Lessons from a minibinder against tRNA (guanine-N(7)-)-methyltransferase

The target is a eukaryotic tRNA (guanine-N(7)-)-methyltransferase: MAGPARKKQKREEKHQGELPQKKYYRQRAHANPFSDHDLTYPESPSAMDWSKHYPSLATTTTTKQKVTIADIGCGFGGLLFSLSPHFPNHLILGMELRTSVTAFVQEKILALGAQQQKNISCLRANAMKFLPNFFGKGQLEKMFFCFPDPHFKARKHKARIVSMTLNSEYAFVLKPGVGKVYTITDVEDLHLWMVEHFAAHPSFERVGEEEVEGDECVGIMRTETEEGKKVERNGGKKFVAVFRRLEDPPFHCNTWVVK

The starting binder: MAKFDFRFNFAKNAKSPESQRNRVEIIRFFAQDVLALLEKGELSKEDFRRFLRQVLEELERMLRRSPKGTEVVREALEEFREIERRYRR

Here is the predicted structure of the unmutated complex.
């Protein structure tokens, strides 16, 4: 038993304003992303009912808006809450594997009620396994990887969220010519790993330093996450990179007819 | 060499024809990217053949896990077998 820290605050009478406390939502161990069998996911993007996550979708009579911004491994949701007012016309989704951490974000959104724009949500998900179940081709405009697990030992590198194969999934769900990937970490080895794998991938190019420093998401990402604030307090460095999803390449192979 | 992991982990997570279609489309997309690297001289022919074998193995795993209603996987398998034959040299 993980102890009493798993106890959640309940809103039995729908009393808004009482914020959850993180100490009751921390998990002491991370679930193994390759062995977690209790996850729920849709069979395909079209099978997902997003109106339960974004109330505006339940009341619209027009073509439904889709999630366009994803925070992979969103933690306690600091980036979601900070991005929300900057992108009022976007639906923003946090994906987190840890059950109690995800519950914290969900409870905080409920507790904030009308004080919080209804363009953010969080769900328990394993992006390494189920990304194409949630998002269609070219759907996303932005993806964030903030302080992902570094998996220092060589035998653990297959658990890293960035790889050539996974980057092809990220490229698939990102809008060609528009999509951006944002990464931040305090671990230089992981930063170099992510830069190497994204820069080598034909569908991505690294955004130059001047454009990075002018991107408002970079500023938010540096200052608004719990992990980023902890790094700042400890005097550590934060390594940032941004990658543009390129246009699809011209078709040159006569035997390859799928686009 | 260690820069490209050509193995896919899709078969475990493709439970329906629609889910299989999406993953086949991702495989086709990735193959176009890998072919572009080959054409630019940034990937050897041997590494490209290895990639194609890994694709075929993953498609065969998908077929074994959901043999009914898997026409999209069979079509992709035929497609990639033809591609492999063309790049065998």

All structures and binding outcomes here are computer predictions, not measurements.

The first candidate carries F10N, L35A and I83V, and the predicted consequence for complex formation is essentially no difference. The binder's loop residue Phe10 rests against target Glu169, which asparagine only grazes, while binder Arg23 gains a salt bridge to that glutamate. Ala35 brushes target Trp256, and Val83 keeps isoleucine's contact with the same ring. Small losses and gains may cancel. The starting design remains the incumbent, the best design so far.

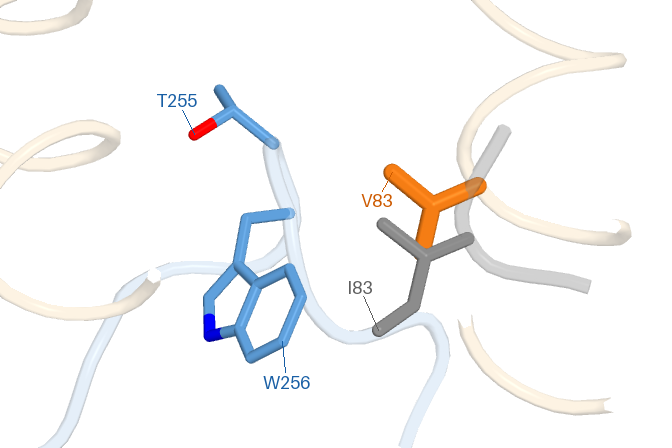
I83V beside target Thr255 and Trp256, with the old side chain in gray, the new one in orange and target residues in blue. Here and below, any dashes link polar atoms that lie close in one sampled model; a bond that most other predictions lack is treated as absent in the text.

The F6W, E25R, E39V form of the binder is predicted to grip the target more tightly. In the loop, Phe6 has no stable contact, whereas the larger tryptophan reaches target Thr165. In the first helix, Arg25 gives up glutamate's salt bridge to target Lys137 but stays against Phe172. Position 39 makes no lasting contact either way. The binder also shifts, bringing its Phe29 against target Lys137 and its Phe30 against Glu169. Tryptophan's reach is a plausible contributor, though it is not tested alone. All three mutations are carried forward.

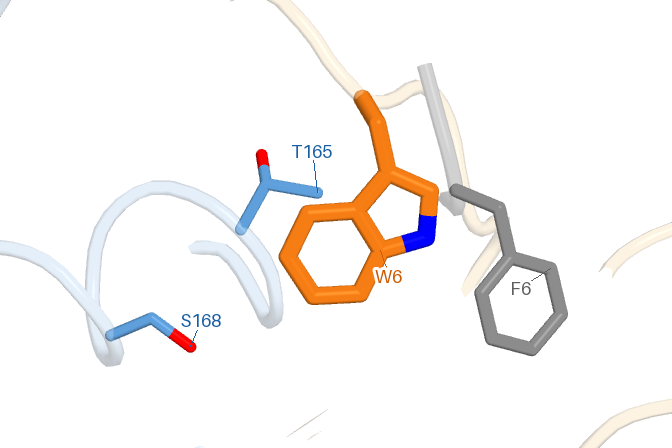
F6W with target Thr165 and Ser168.

When F29S, A36Q and L37W enter the incumbent, predicted binding declines sharply. Binder Phe29, in the first helix, lies among target Lys137, Ala171, Phe172 and Arg245. Serine hydrogen-bonds to Lys137 and still meets Phe172, but loses the others. Binder Ala36 and Leu37 both lean on target Pro202, and neither bulkier replacement does. The binder adopts a different pose, perhaps because two neighboring nonpolar patches are disrupted together.

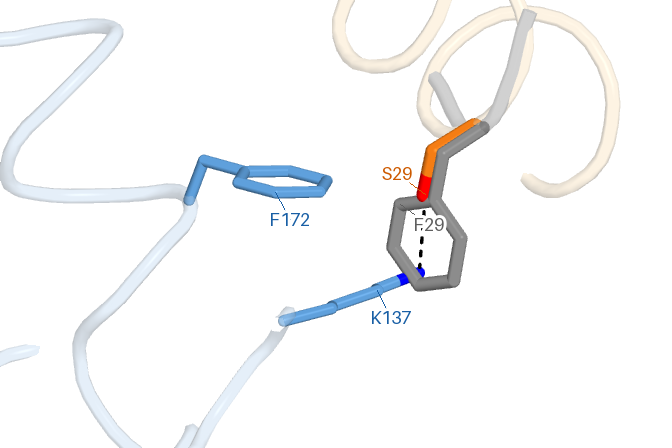
F29S with target Lys137 and Phe172, the old binder overlaid on the new pose.

With M1F, F29Q and L35M, predicted binding worsens. Binder residue 1 loses only a glancing contact with target Glu196, and Met35 covers target Phe251 and Trp256 as leucine does. The likelier cause is Gln29, which hydrogen-bonds to target Lys137 and Arg245 and keeps Phe172, but leaves Ala171. New hydrogen bonds need not repay the loss of a buried ring, since polar groups must shed water to form them.

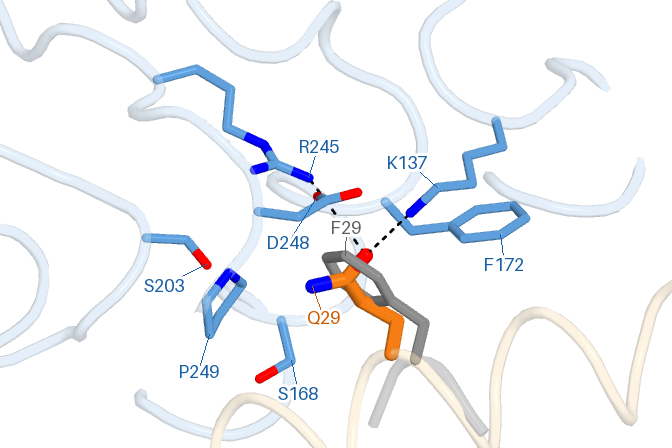
F29Q among target Lys137, Ser168, Phe172, Ser203, Arg245, Asp248 and Pro249.

The thing to know about F10D, L37I and F48Y is that together they weaken the modelled interaction. Binder position 10 has no steady contact before or after. Ile37 keeps target Pro202 and adds Met164, while Tyr48, in the second helix, trades phenylalanine's packing against target Trp256 for a hydrogen bond to its backbone. That trade or the new charge at position 10 could be costly, but the contacts do not settle the matter.

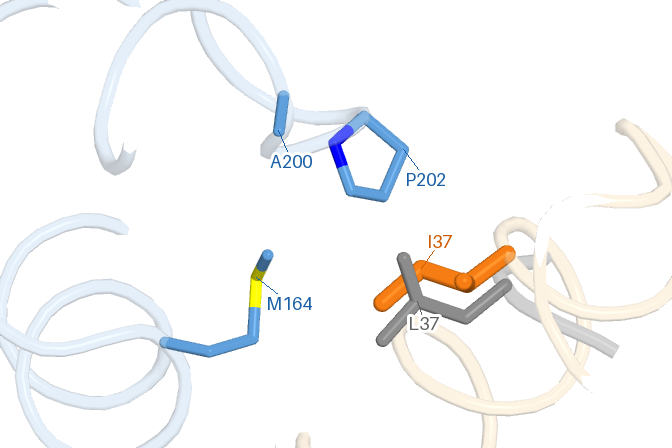
L37I near target Met164, Ala200 and Pro202.

Next comes N22L alone, and the predicted consequence is a gain. Binder Asn22, in the first helix, only skims target Ser44, Pro45 and Pro132. Leucine settles against Ser44, Pro132 and Asn133. It is close to asparagine in size but nonpolar, and it probably fills this space without the cost of burying an amide. Here the credit belongs to a single mutation, and Leu22 joins the incumbent.

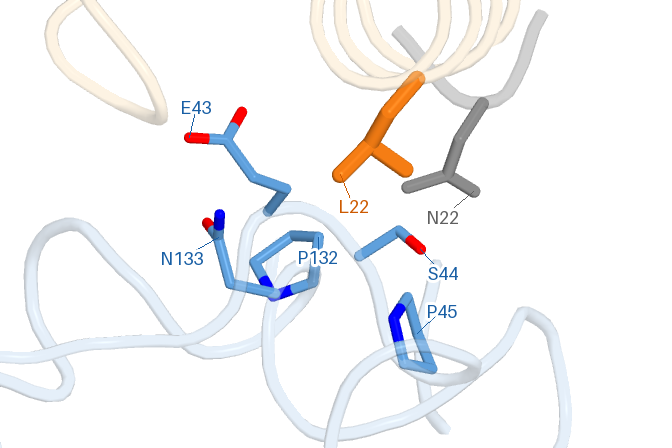
N22L among target Glu43, Ser44, Pro45, Pro132 and Asn133.

The L22A form is expected to hold the target far less tightly. Alanine retains target Pro132 but cannot reach Ser44 or Asn133. The binder shifts, and its Ser16 and Glu18 lose hydrogen bonds to target Glu43 and Ser44, respectively. Being nonpolar is apparently not enough at position 22: the side chain also needs length.

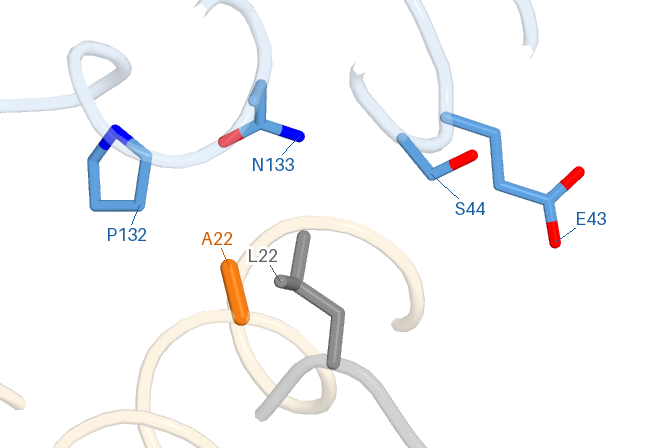
L22A with target Glu43, Ser44, Pro132 and Asn133.

When Q32F, E75Q and I83V are introduced, predicted binding holds steady. Binder Gln32 grazes target Cys253 and Trp256, while phenylalanine lies against both, along with Phe251 and His252. In the third helix, Val83 gains contact with Trp256 and position 75 stays clear of the target. A larger contact area is not automatically a better interface, and the incumbent stays.

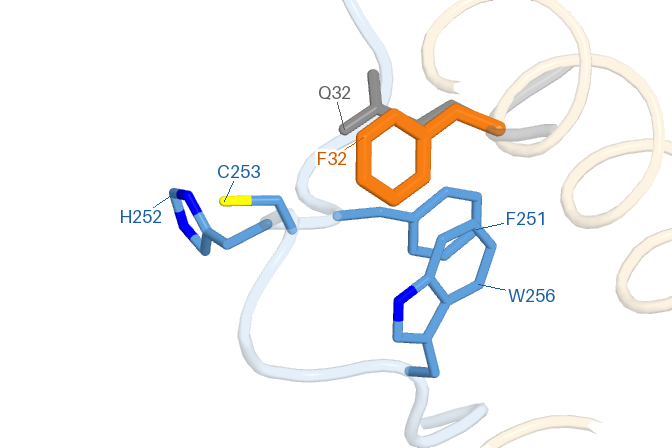
Q32F beside target Phe251, His252, Cys253 and Trp256.

With R25E, I26T and V39E, computed binding worsens. Binder Glu25 stays against target Phe172. Thr26 keeps isoleucine's partners, target Pro132 and Phe172, but offers these nonpolar rings a smaller, more polar side chain. Binder Val39, which by now rests on target Phe251, loses that contact as glutamate. Reduced nonpolar burial at 26 or 39 is a reasonable explanation.

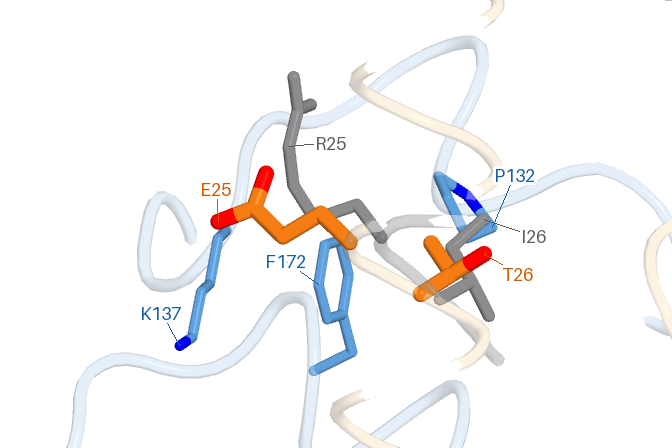
I26T and R25E with target Pro132, Lys137 and Phe172.

Taken together, K3F, A11G and L37Q greatly weaken the predicted interaction. In the binder's loop, Phe3 gains only a faint contact with target Met164, and Gly11 exchanges light contacts with target Lys129 and Asn133 for one with Phe130. Gln37 still meets target Pro202, while binder Phe29 loses Ser168. These modest changes do not explain so large a drop, although glycine may loosen the loop and an amide may suit the proline ring poorly.

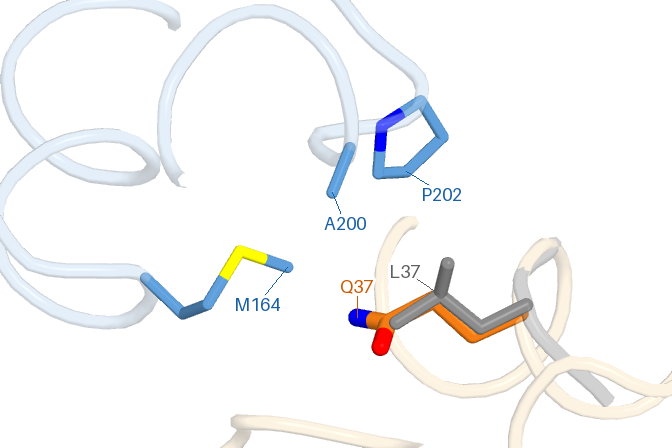
L37Q near target Met164, Ala200 and Pro202.

For F29T alone, the predicted consequence is a large loss. Threonine keeps target Lys137 and Phe172 but gives up the ring's contacts with Ser168, Ala171 and Arg245. The binder shifts, and its Ser16 and Leu22 come away from target Glu43 and Ser44. This isolates what the serine and glutamine candidates only suggest: Phe29 seems to anchor the helix in a way that smaller, polar side chains cannot.

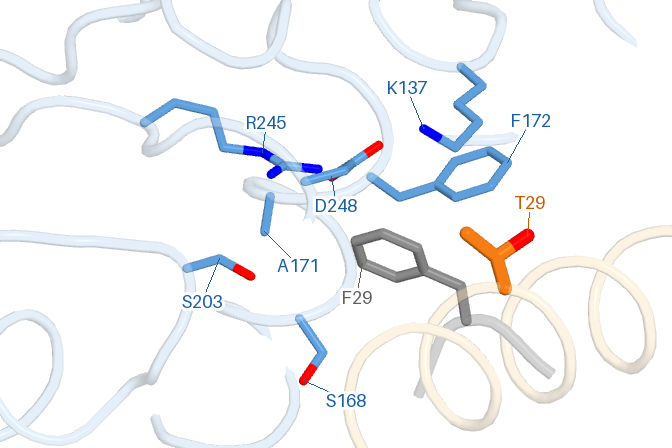
F29T among target Lys137, Ser168, Ala171, Phe172, Ser203, Arg245 and Asp248.

The S19Y, D33P, E42G form is predicted to grip much less tightly. Binder Tyr19 replaces serine's light touch on target Glu43 with a hydrogen bond to the Lys129 backbone and contact with Asn133. Gly42 loses only a marginal contact with target Ala200. Binder Asp33, however, hydrogen-bonds to target Ser168, His201 and Ser203, and proline loses that whole network. Lacking a backbone NH, proline may also distort the first helix. The pose shifts, and binder Leu22 and Phe29 both lose contacts.

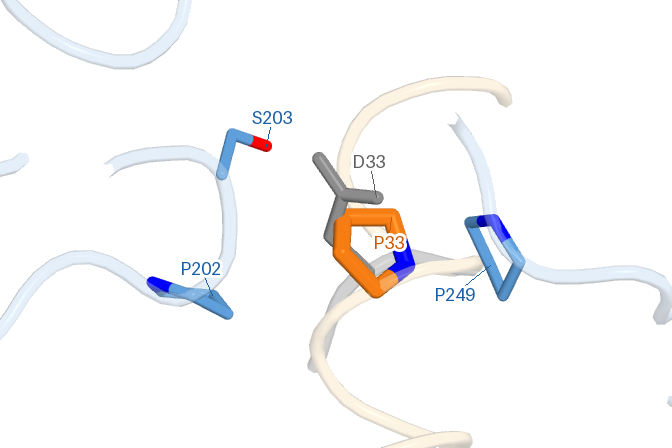
D33P with target Pro202, Ser203 and Pro249, the old binder overlaid on the new pose.

When R25E, F30Q and Q32G enter the incumbent, predicted binding improves. Binder Glu25 keeps target Phe172. Gln30 only brushes target Thr165, Ser168 and Glu169, where phenylalanine sits closely, and Gly32 just skims Phe251. Meanwhile binder Trp6 gains Ser168, and Arg7 forms a backbone hydrogen bond to Thr165. Removing the ring at 30 may let the loop settle, though no mutation is isolated. Glu25 now appears in both a gain and a loss, so its companions probably matter more. All three mutations are kept.

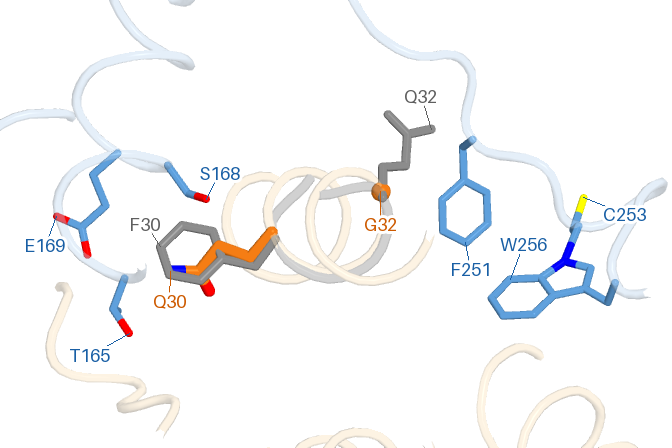
F30Q and Q32G with target Thr165, Ser168, Glu169, Phe251, Cys253 and Trp256.

With L22F, G32L and D33N, predicted binding worsens. Binder Phe22 leaves target Ser44 and Asn133 for Pro45, Pro132, Gly136 and Phe172. Leu32 reaches target Phe251, His252 and Trp256, and Asn33 preserves aspartate's hydrogen bonds without its charge. Elsewhere, binder Ala11 loses its backbone hydrogen bond to target Lys129, and Phe29 loses Lys137 while regaining Arg245. The added bulk may displace useful contacts, but the lost charge could also matter.

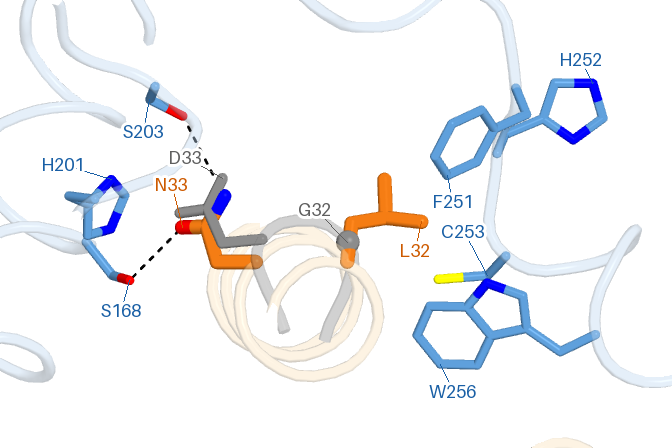
D33N and G32L with target Ser168, His201, Ser203, Phe251, His252, Cys253 and Trp256.

The thing to know about W6S, E25F and I26L is that they markedly weaken the modelled interaction. Binder Trp6 spans target Met164, Thr165 and Ser168, whereas serine only grazes Thr165. Phe25 and Leu26 keep their predecessors' partners and add target Lys137 and Glu169, respectively. The backbone bond from binder Ala11 to target Lys129 is lost here too. Losing the tryptophan is the likeliest cause, consistent with the gain that accompanies its arrival.

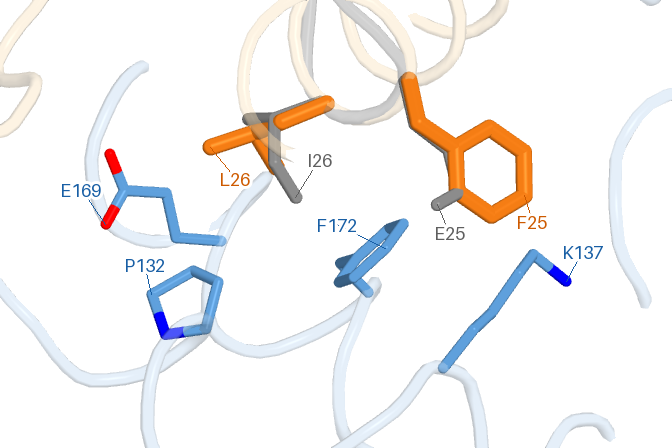
I26L and E25F with target Pro132, Lys137, Glu169 and Phe172.

The best design overall is therefore the candidate that brings in R25E, F30Q and Q32G. It differs from the start by F6W, N22L, F30Q, Q32G and E39V, with position 25 back at glutamate. Its interface is modelled with confidence, and its predicted binding is far better than that of the starting design.

The final sequence: MAKFDWRFNFAKNAKSPESQRLRVEIIRFQAGDVLALLVKGELSKEDFRRFLRQVLEELERMLRRSPKGTEVVREALEEFREIERRYRR

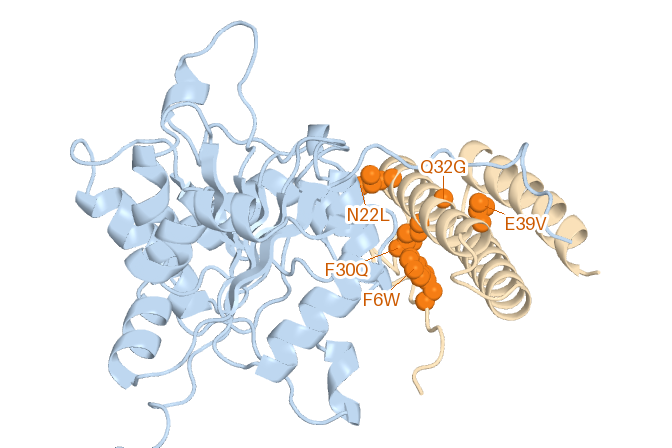
The whole final complex, with the target in pale blue, the binder in pale orange and side chains that differ from the start as orange spheres.

The predictions favor a binder whose first helix presents well-fitted nonpolar side chains. The clearest cases are Phe29, against target Lys137, Ser168, Ala171 and Phe172, and Leu22, against Ser44 and Asn133. Evidence from combined mutations also supports Trp6 over target Met164, Thr165 and Ser168, Ile26 against Pro132 and Phe172, and Ala36 and Leu37 at Pro202. Around these contacts, the favored design places Asp33 where it can hydrogen-bond to target Ser168, His201 and Ser203, and ties its loop down through backbone bonds from Arg7 to Thr165 and from Ala11 to Lys129.

The predictions argue against small or polar replacements at 29 and against shortening 22. Less directly, they argue against a small residue at 6, a polar one at 26 or 37, and proline at 33. Position 30 does not seem to need a ring, and the candidates with added bulk at 32 show no advantage. What this target appears to reward is a close fit at a few anchoring positions, more than extra contact wherever it can be made.